Q: A cysteine sits on a strand beside acidic and hydrophobic residues at this site on a TusA-related sulfurtransferase from Gammaproteobacteria. What suits such a surface?

The target: MQHTPTETEITELLDASGLSCPLPLLKAKQALSQMAPGEVLKVIATDAGSVRDFRVYVDNSDHEMVDSFTEGECYIHIIRRGKVMQKGSKSLNA

The starting nanobody: QVQLVESGGGLVQVGGSLRLSCVVSGSISSTYVVGWYRQAPGKRREMVADITSNDILLYAGSVKGRFTISRDNAKKTSYLQMNNVKPEDTGVYYCRLGSRRLYWGQGTQVTVSS

Folding the sequences together gives this model.
Amino acid sequence: MQHTPTETEITELLDASGLSCPLPLLKAKQALSQMAPGEVLKVIATDAGSVRDFRVYVDNSDHEMVDSFTEGECYIHIIRRGKVMQKGSKSLNA
Amino acid sequence: QVQLVESGGGLVQVGGSLRLSCVVSGSISSTYVVGWYRQAPGKRREMVADITSNDILLYAGSVKGRFTISRDNAKKTSYLQMNNVKPEDTGVYYCRLGSRRLYWGQGTQVTVSS
């Protein structure tokens, strides 16, 4: 069975509704950089471009895309914070 | 400290209506996501409805067309109007507020009987 985490498993919520790309991703990067590894961020976005933005970003990071789905007019991205690379090499983009 | 207090729960007949209220107290930012979640015995807590900080409304498919979420920012209160209730709507209803951190109320019981 699945897999979608319950709301009680979410550590932080980022409401990026109404924001155009790339702003949802930029704000999510900032939030994730301030979270501990293993913590879970839920992002609420309304720009359809966020789907590709988050997929590309998470695929090239230590983070995990726990779930990504559409709810009403929103695109929901649930991301588990991964480990930051030693010496900050990946975090320089943040 | 942010506190959420739900009220309005109780016993309701199938097909009936009930209105839940959630009052937010304490210091919060001017923007927040507020929502209603429910948990039936033996099940995980699930979303019922949310309002984003710019007033986009989200509903679970199982309640769409029957439930309406709203809020009164002046009163720092959110509402869940439950119409045409069904037995599967039975559960504890929780108010949740999110502005980065997540805050939960203690819950209010809704029991649908025939």

A: Structures and binding effects here are all computed, not measured, with each verdict reflecting how a structure predictor rates the interface. Numbering is sequential along each chain. Swapped residues belong to the nanobody, and their contact partners to the target.

Q: What do Ser53Arg, Asn54Tyr and Tyr59Glu do in CDR2?

A: Ser53 hydrogen-bonds to Asp15, Asn54 to Ser17, and Tyr59 grazes Glu71. The mutant is far inferior by the score. No reliable pose emerges, so crowding is only a guess.

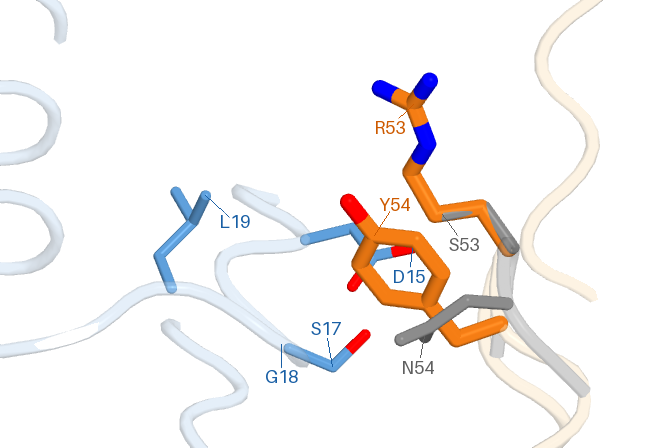
Ser53Arg and Asn54Tyr near Asp15 and Ser17, with old side chains gray, new ones orange and target residues blue. Throughout, dashed lines are the polar contacts of just the one model drawn; the description keeps to bonds found in a majority of the models.

Q: And Ser99Gln with Arg100Leu, in CDR3?

A: Ser99 has no stable partner. Arg100 salt-bridges Glu12, pairs backbones with Leu13, touches Ala31 and hydrogen-bonds to Gln34. The swaps are expected to reduce affinity greatly. Gln99 reaches Leu13 and Asp15, while Leu100 keeps the backbone bond and meets Leu14. The pose shifts, which may explain the loss.

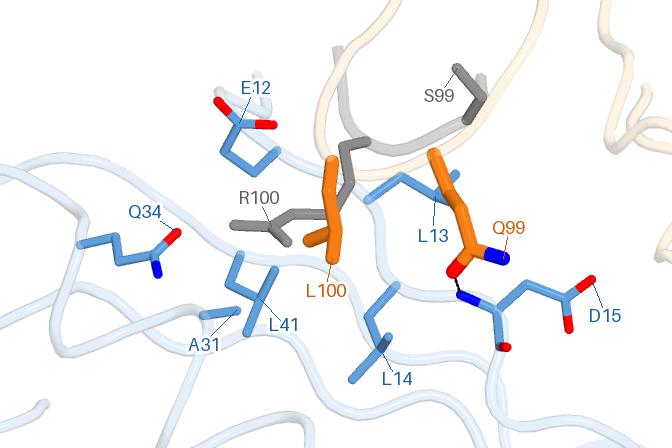
Ser99Gln and Arg100Leu near Glu12, Leu13 and Asp15.

Q: Ser53Asp with Ile56Pro?

A: Ser53 bonds to Asp15, and Ile56 rests on Glu73. This mutant scores as far inferior and has no dependable pose. Charge repulsion or a proline-distorted loop could be responsible.

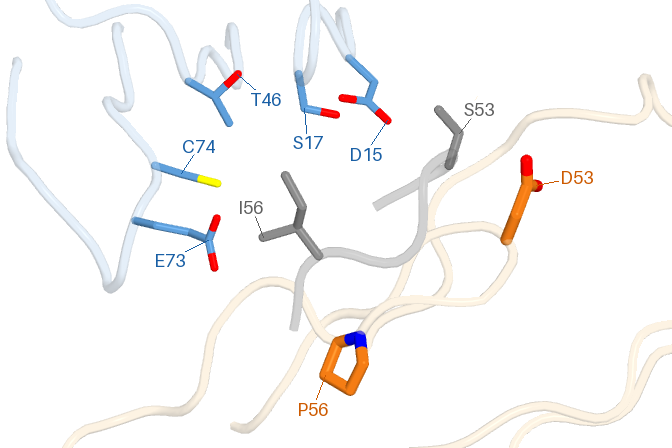
Ser53Asp and Ile56Pro, overlaid on the earlier pose, near Asp15 and Glu73.

Q: What about Val33Ile, Asn54Arg and Gly98Ala?

A: Val33, in CDR1, lies against Leu13 and Asp15, Asn54 bonds to Ser17, and Gly98 skims Leu13. Predicted affinity falls sharply. Ile33 meets Ile44, Arg54 reaches Asp15, Ser17 and Leu19, and Ala98 holds nothing. The nanobody shifts and sheds framework contacts, perhaps to accommodate the bulk.

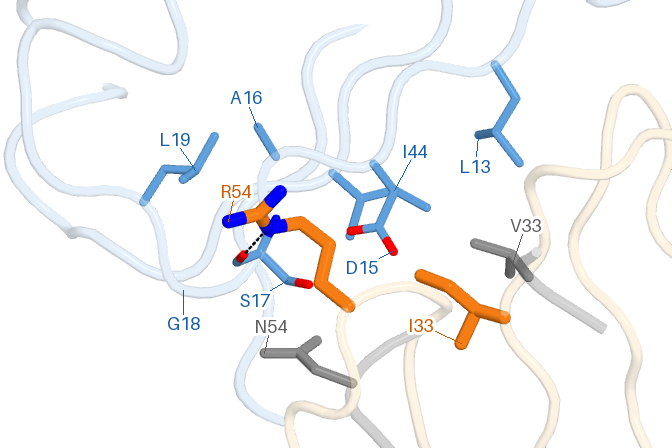
Val33Ile and Asn54Arg near Asp15, Leu19 and Ile44.

Q: Asn54Thr, Tyr59Phe and Ser99Gln?

A: Asn54 bonds to Ser17, Tyr59 grazes Glu71, and Ser99 is free. The mutant is superior by the score and replaces the start as the incumbent, the design that later swaps build on. Thr54 still bonds to Ser17 and the others gain nothing, so the contacts don't explain the improvement.

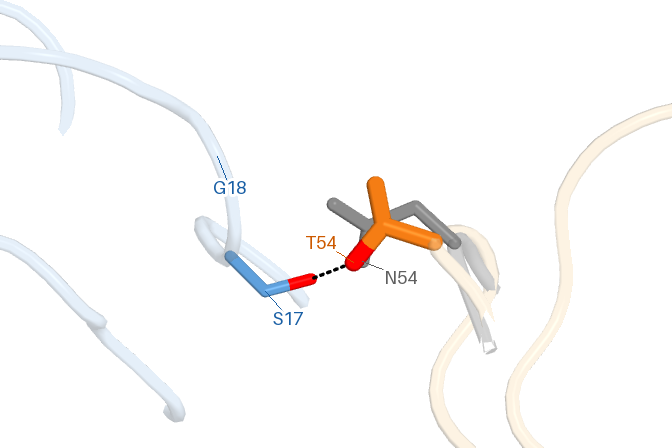
Asn54Thr beside Ser17 and Gly18.

Q: What does Ile56His do?

A: In the incumbent, Ile56 only brushes Ser17, Thr46, Glu73 and Cys74. The swap is expected to enhance affinity and is kept. His56 settles against Thr46, Glu73 and Cys74 and hydrogen-bonds to Glu73, so a ring that both packs and bonds seems to suit this partly polar patch. Nanobody Thr52, Leu58 and Leu102 also gain packing.

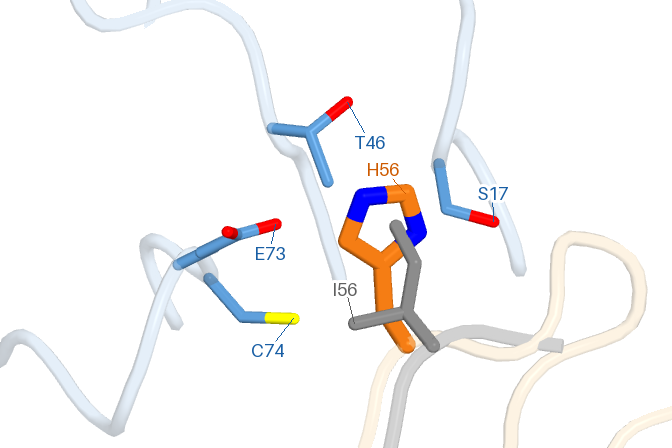
Ile56His among Thr46, Glu73 and Cys74.

Q: And His56Ile with Phe59Tyr?

A: His56 holds that patch, while Phe59 grazes Glu71. The result is inferior by the score. Ile56 touches Glu73 and Cys74 but lacks the hydrogen bond and Thr46 contact. That is the likely cost, since Tyr59 still just grazes Glu71.

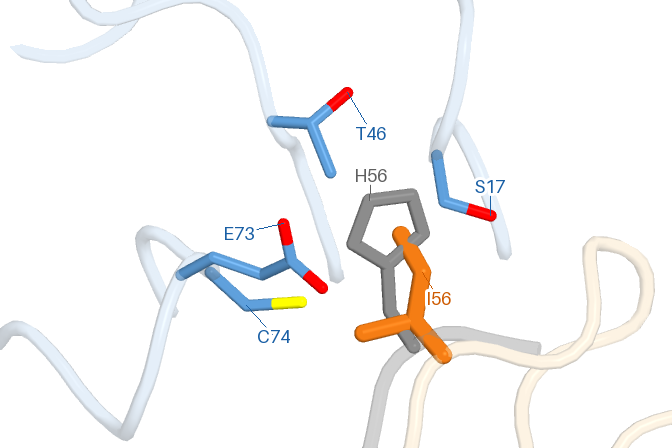
His56Ile near Thr46, Glu73 and Cys74.

Q: His56Leu alone?

A: It replaces the same ring on Thr46, Glu73 and Cys74, and expected affinity drops. Leu56 retains only Cys74, suggesting that hydrophobicity alone cannot match histidine.

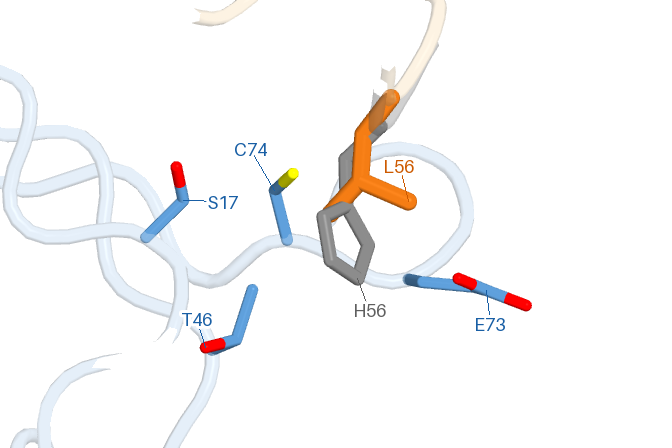
His56Leu near Thr46, Glu73 and Cys74.

Q: How do Leu57Ile and Phe59Lys fare?

A: Both old residues hardly reach Glu71. The mutant scores as superior and becomes the incumbent. Ile57 has no lasting contact and Lys59 only skims Glu71. Charge attraction might help, but the contacts offer no clear cause.

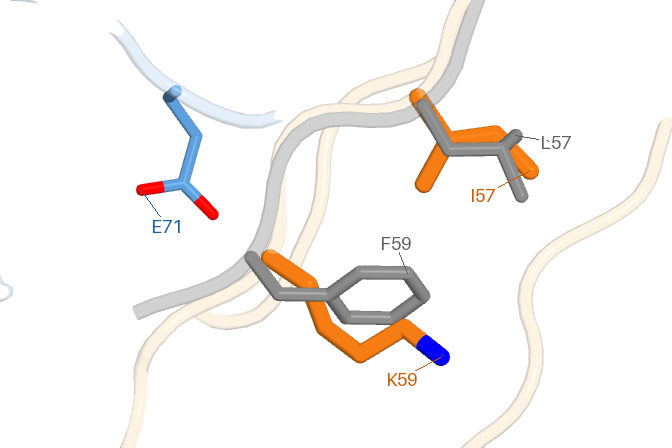
Leu57Ile and Phe59Lys near Glu71.

Q: Leu58Gln?

A: Leu58 nestles among Ile44, Glu71, Cys74 and Ile76 on the target's strands. The swap is expected to reduce affinity. Gln58 hydrogen-bonds to Lys42 but loses Ile44 and Cys74, apparently a poor trade on a largely hydrophobic patch.

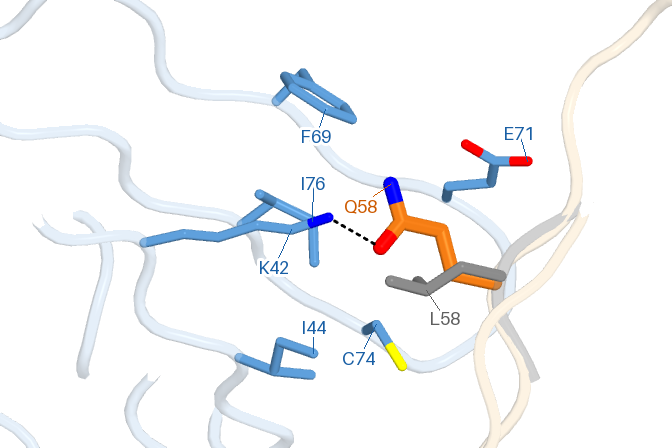
Leu58Gln among Lys42, Ile44, Cys74 and Ile76.

Q: What of Ser53Lys, Lys59His and Arg96Ile?

A: Ser53 bonds to Asp15, Lys59 skims Glu71, and Arg96 sits near the like-charged Lys42. By the score, the mutant is far inferior. Lys53 still engages Asp15, His59 skims Glu71, and Ile96 has no steady partner. Removing a repulsion ought to help, so the contacts leave this unexplained.

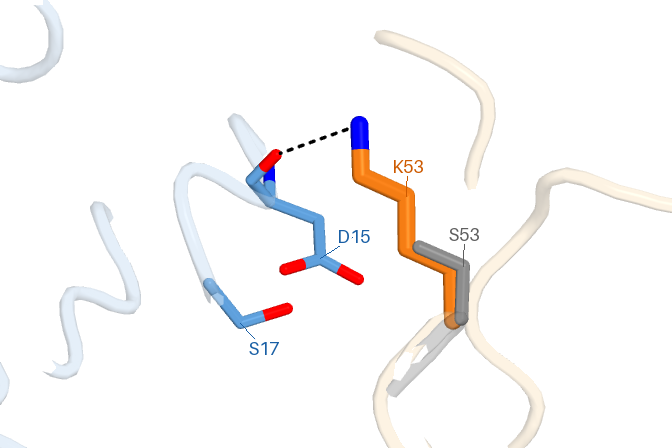
Ser53Lys beside Asp15 and Ser17.

Q: Thr54Leu, Leu58Ala and Arg100Lys?

A: Thr54 bonds to Ser17, Leu58 covers the hydrophobic patch, and Arg100 spans Glu12, Leu13, Ala31 and Gln34. A large reduction in affinity is predicted. Leu54 loses the bond, Ala58 misses Ile44 and Ile76, and Lys100 gives up the salt bridge and helix contacts. Several of these losses may contribute.

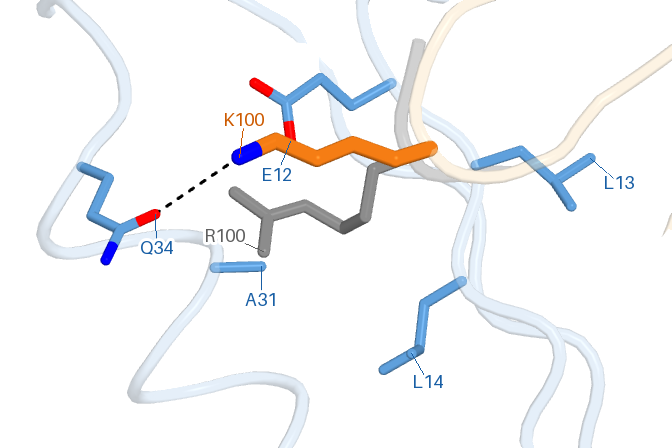
Arg100Lys near Glu12, Ala31 and Gln34.

Q: What happens with Leu102Phe?

A: Leu102, in CDR3, lies on Ile10, Thr11 and Leu13. The mutant scores as inferior. Phe102 keeps those partners and adds Glu12, so lost packing is not evident. The ring may simply fit less comfortably.

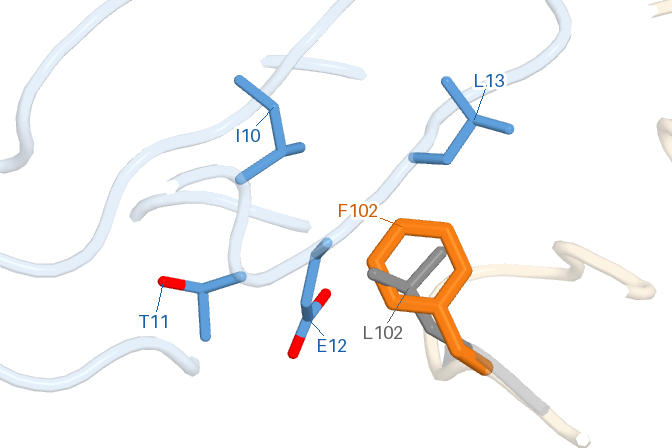
Leu102Phe against Ile10, Thr11, Glu12 and Leu13.

Q: And Leu102Ser?

A: Replacing that leucine on Ile10, Thr11 and Leu13 is expected to reduce affinity greatly. Ser102 makes no stable contact, probably being too short and polar.

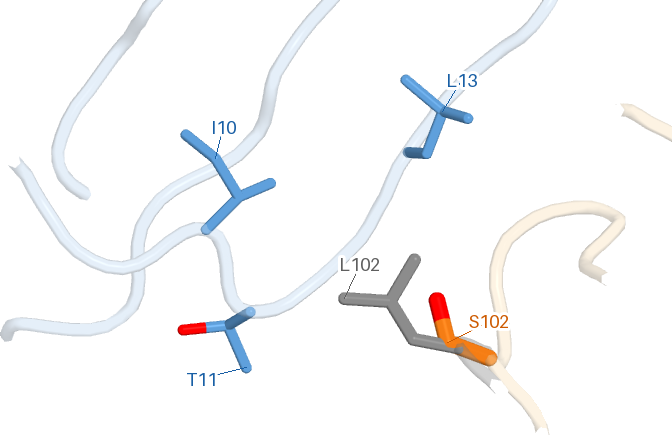
Leu102Ser near Ile10, Thr11 and Leu13.

Q: Ser53Thr with Thr54Ala?

A: The old residues bond to Asp15 and Ser17, respectively. The pair is inferior by the score. Thr53 keeps its bonds, but Ala54 merely touches Ser17, and nanobody Leu58 leaves Ile44 and Ile76. Either loss could matter.

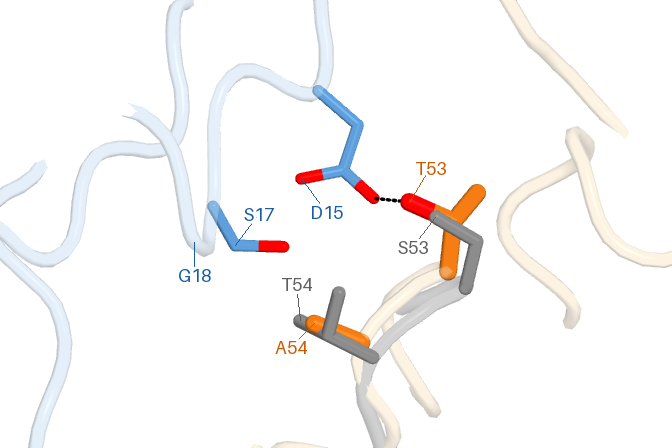
Ser53Thr and Thr54Ala beside Asp15 and Ser17.

Q: Arg100Leu by itself?

A: Arg100 engages Glu12, Leu13, Ala31 and Gln34. The score is essentially unchanged, and the incumbent stays. Leu100 keeps the backbone bond to Leu13 and leans on Leu14, so the salt bridge seems dispensable. Gln99 is already present, so the earlier loss with this pair apparently depends on the surrounding design.

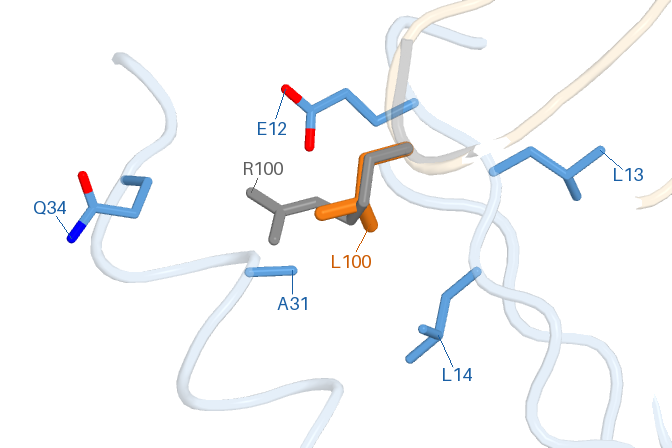
Arg100Leu near Glu12, Leu13 and Leu14.

Q: Thr54Arg with His56Leu?

A: Thr54 bonds to Ser17, and His56 to Glu73. The mutant is far inferior by the score. Arg54 rests on Ser17 and Gly18, and Leu56 on Cys74. Both hydrogen bonds vanish, as does nanobody Thr52's bond to Ser17, plausibly loosening CDR2.

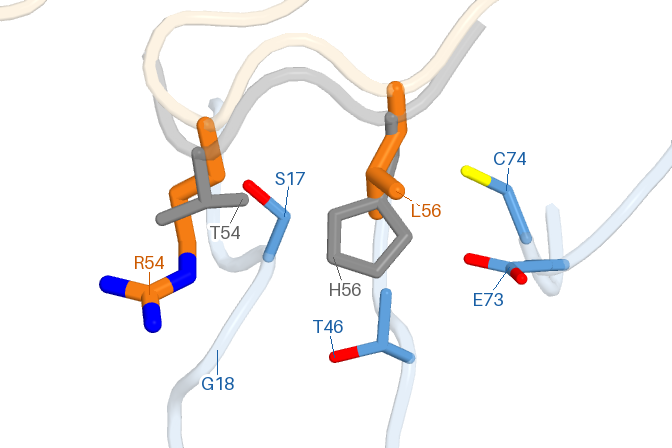
Thr54Arg and His56Leu near Ser17, Glu73 and Cys74.

Q: Which design is best overall?

A: The incumbent carrying Asn54Thr, Ile56His, Leu57Ile, Tyr59Lys and Ser99Gln. It scores as far superior to the start, with a confidently predicted interface.

Its sequence: QVQLVESGGGLVQVGGSLRLSCVVSGSISSTYVVGWYRQAPGKRREMVADITSTDHILKAGSVKGRFTISRDNAKKTSYLQMNNVKPEDTGVYYCRLGQRRLYWGQGTQVTVSS

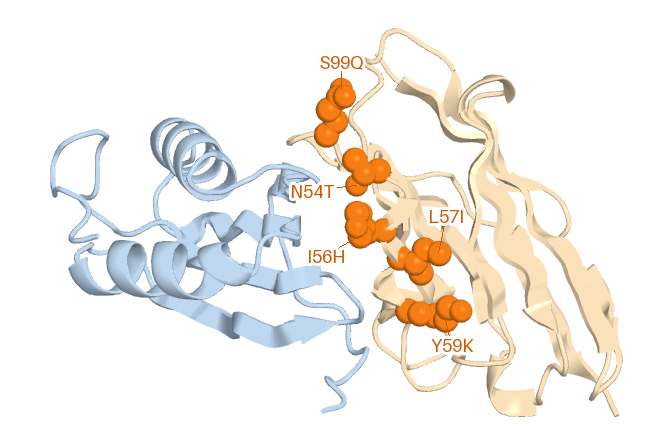
The final complex, with the target pale blue, the nanobody pale orange and changed side chains as orange spheres.

Q: So what does this target want from a binder?

A: The predictions favor small hydroxyl-bearing residues at nanobody positions 52 to 54, bonding to target Asp15 and Ser17, and histidine at 56, bonding to target Glu73. They favor leucine at 58 over target Ile44 and Ile76, and leucine at 102 against target Ile10 and Leu13. Position 100 pairs with the target's backbone and, in the final design, accepts arginine or leucine.

They disfavor aliphatic replacements at 56, glutamine at 58, and phenylalanine or especially serine at 102. Bulky or charged residues at 53 and 54 also look risky, though they appear only alongside other swaps.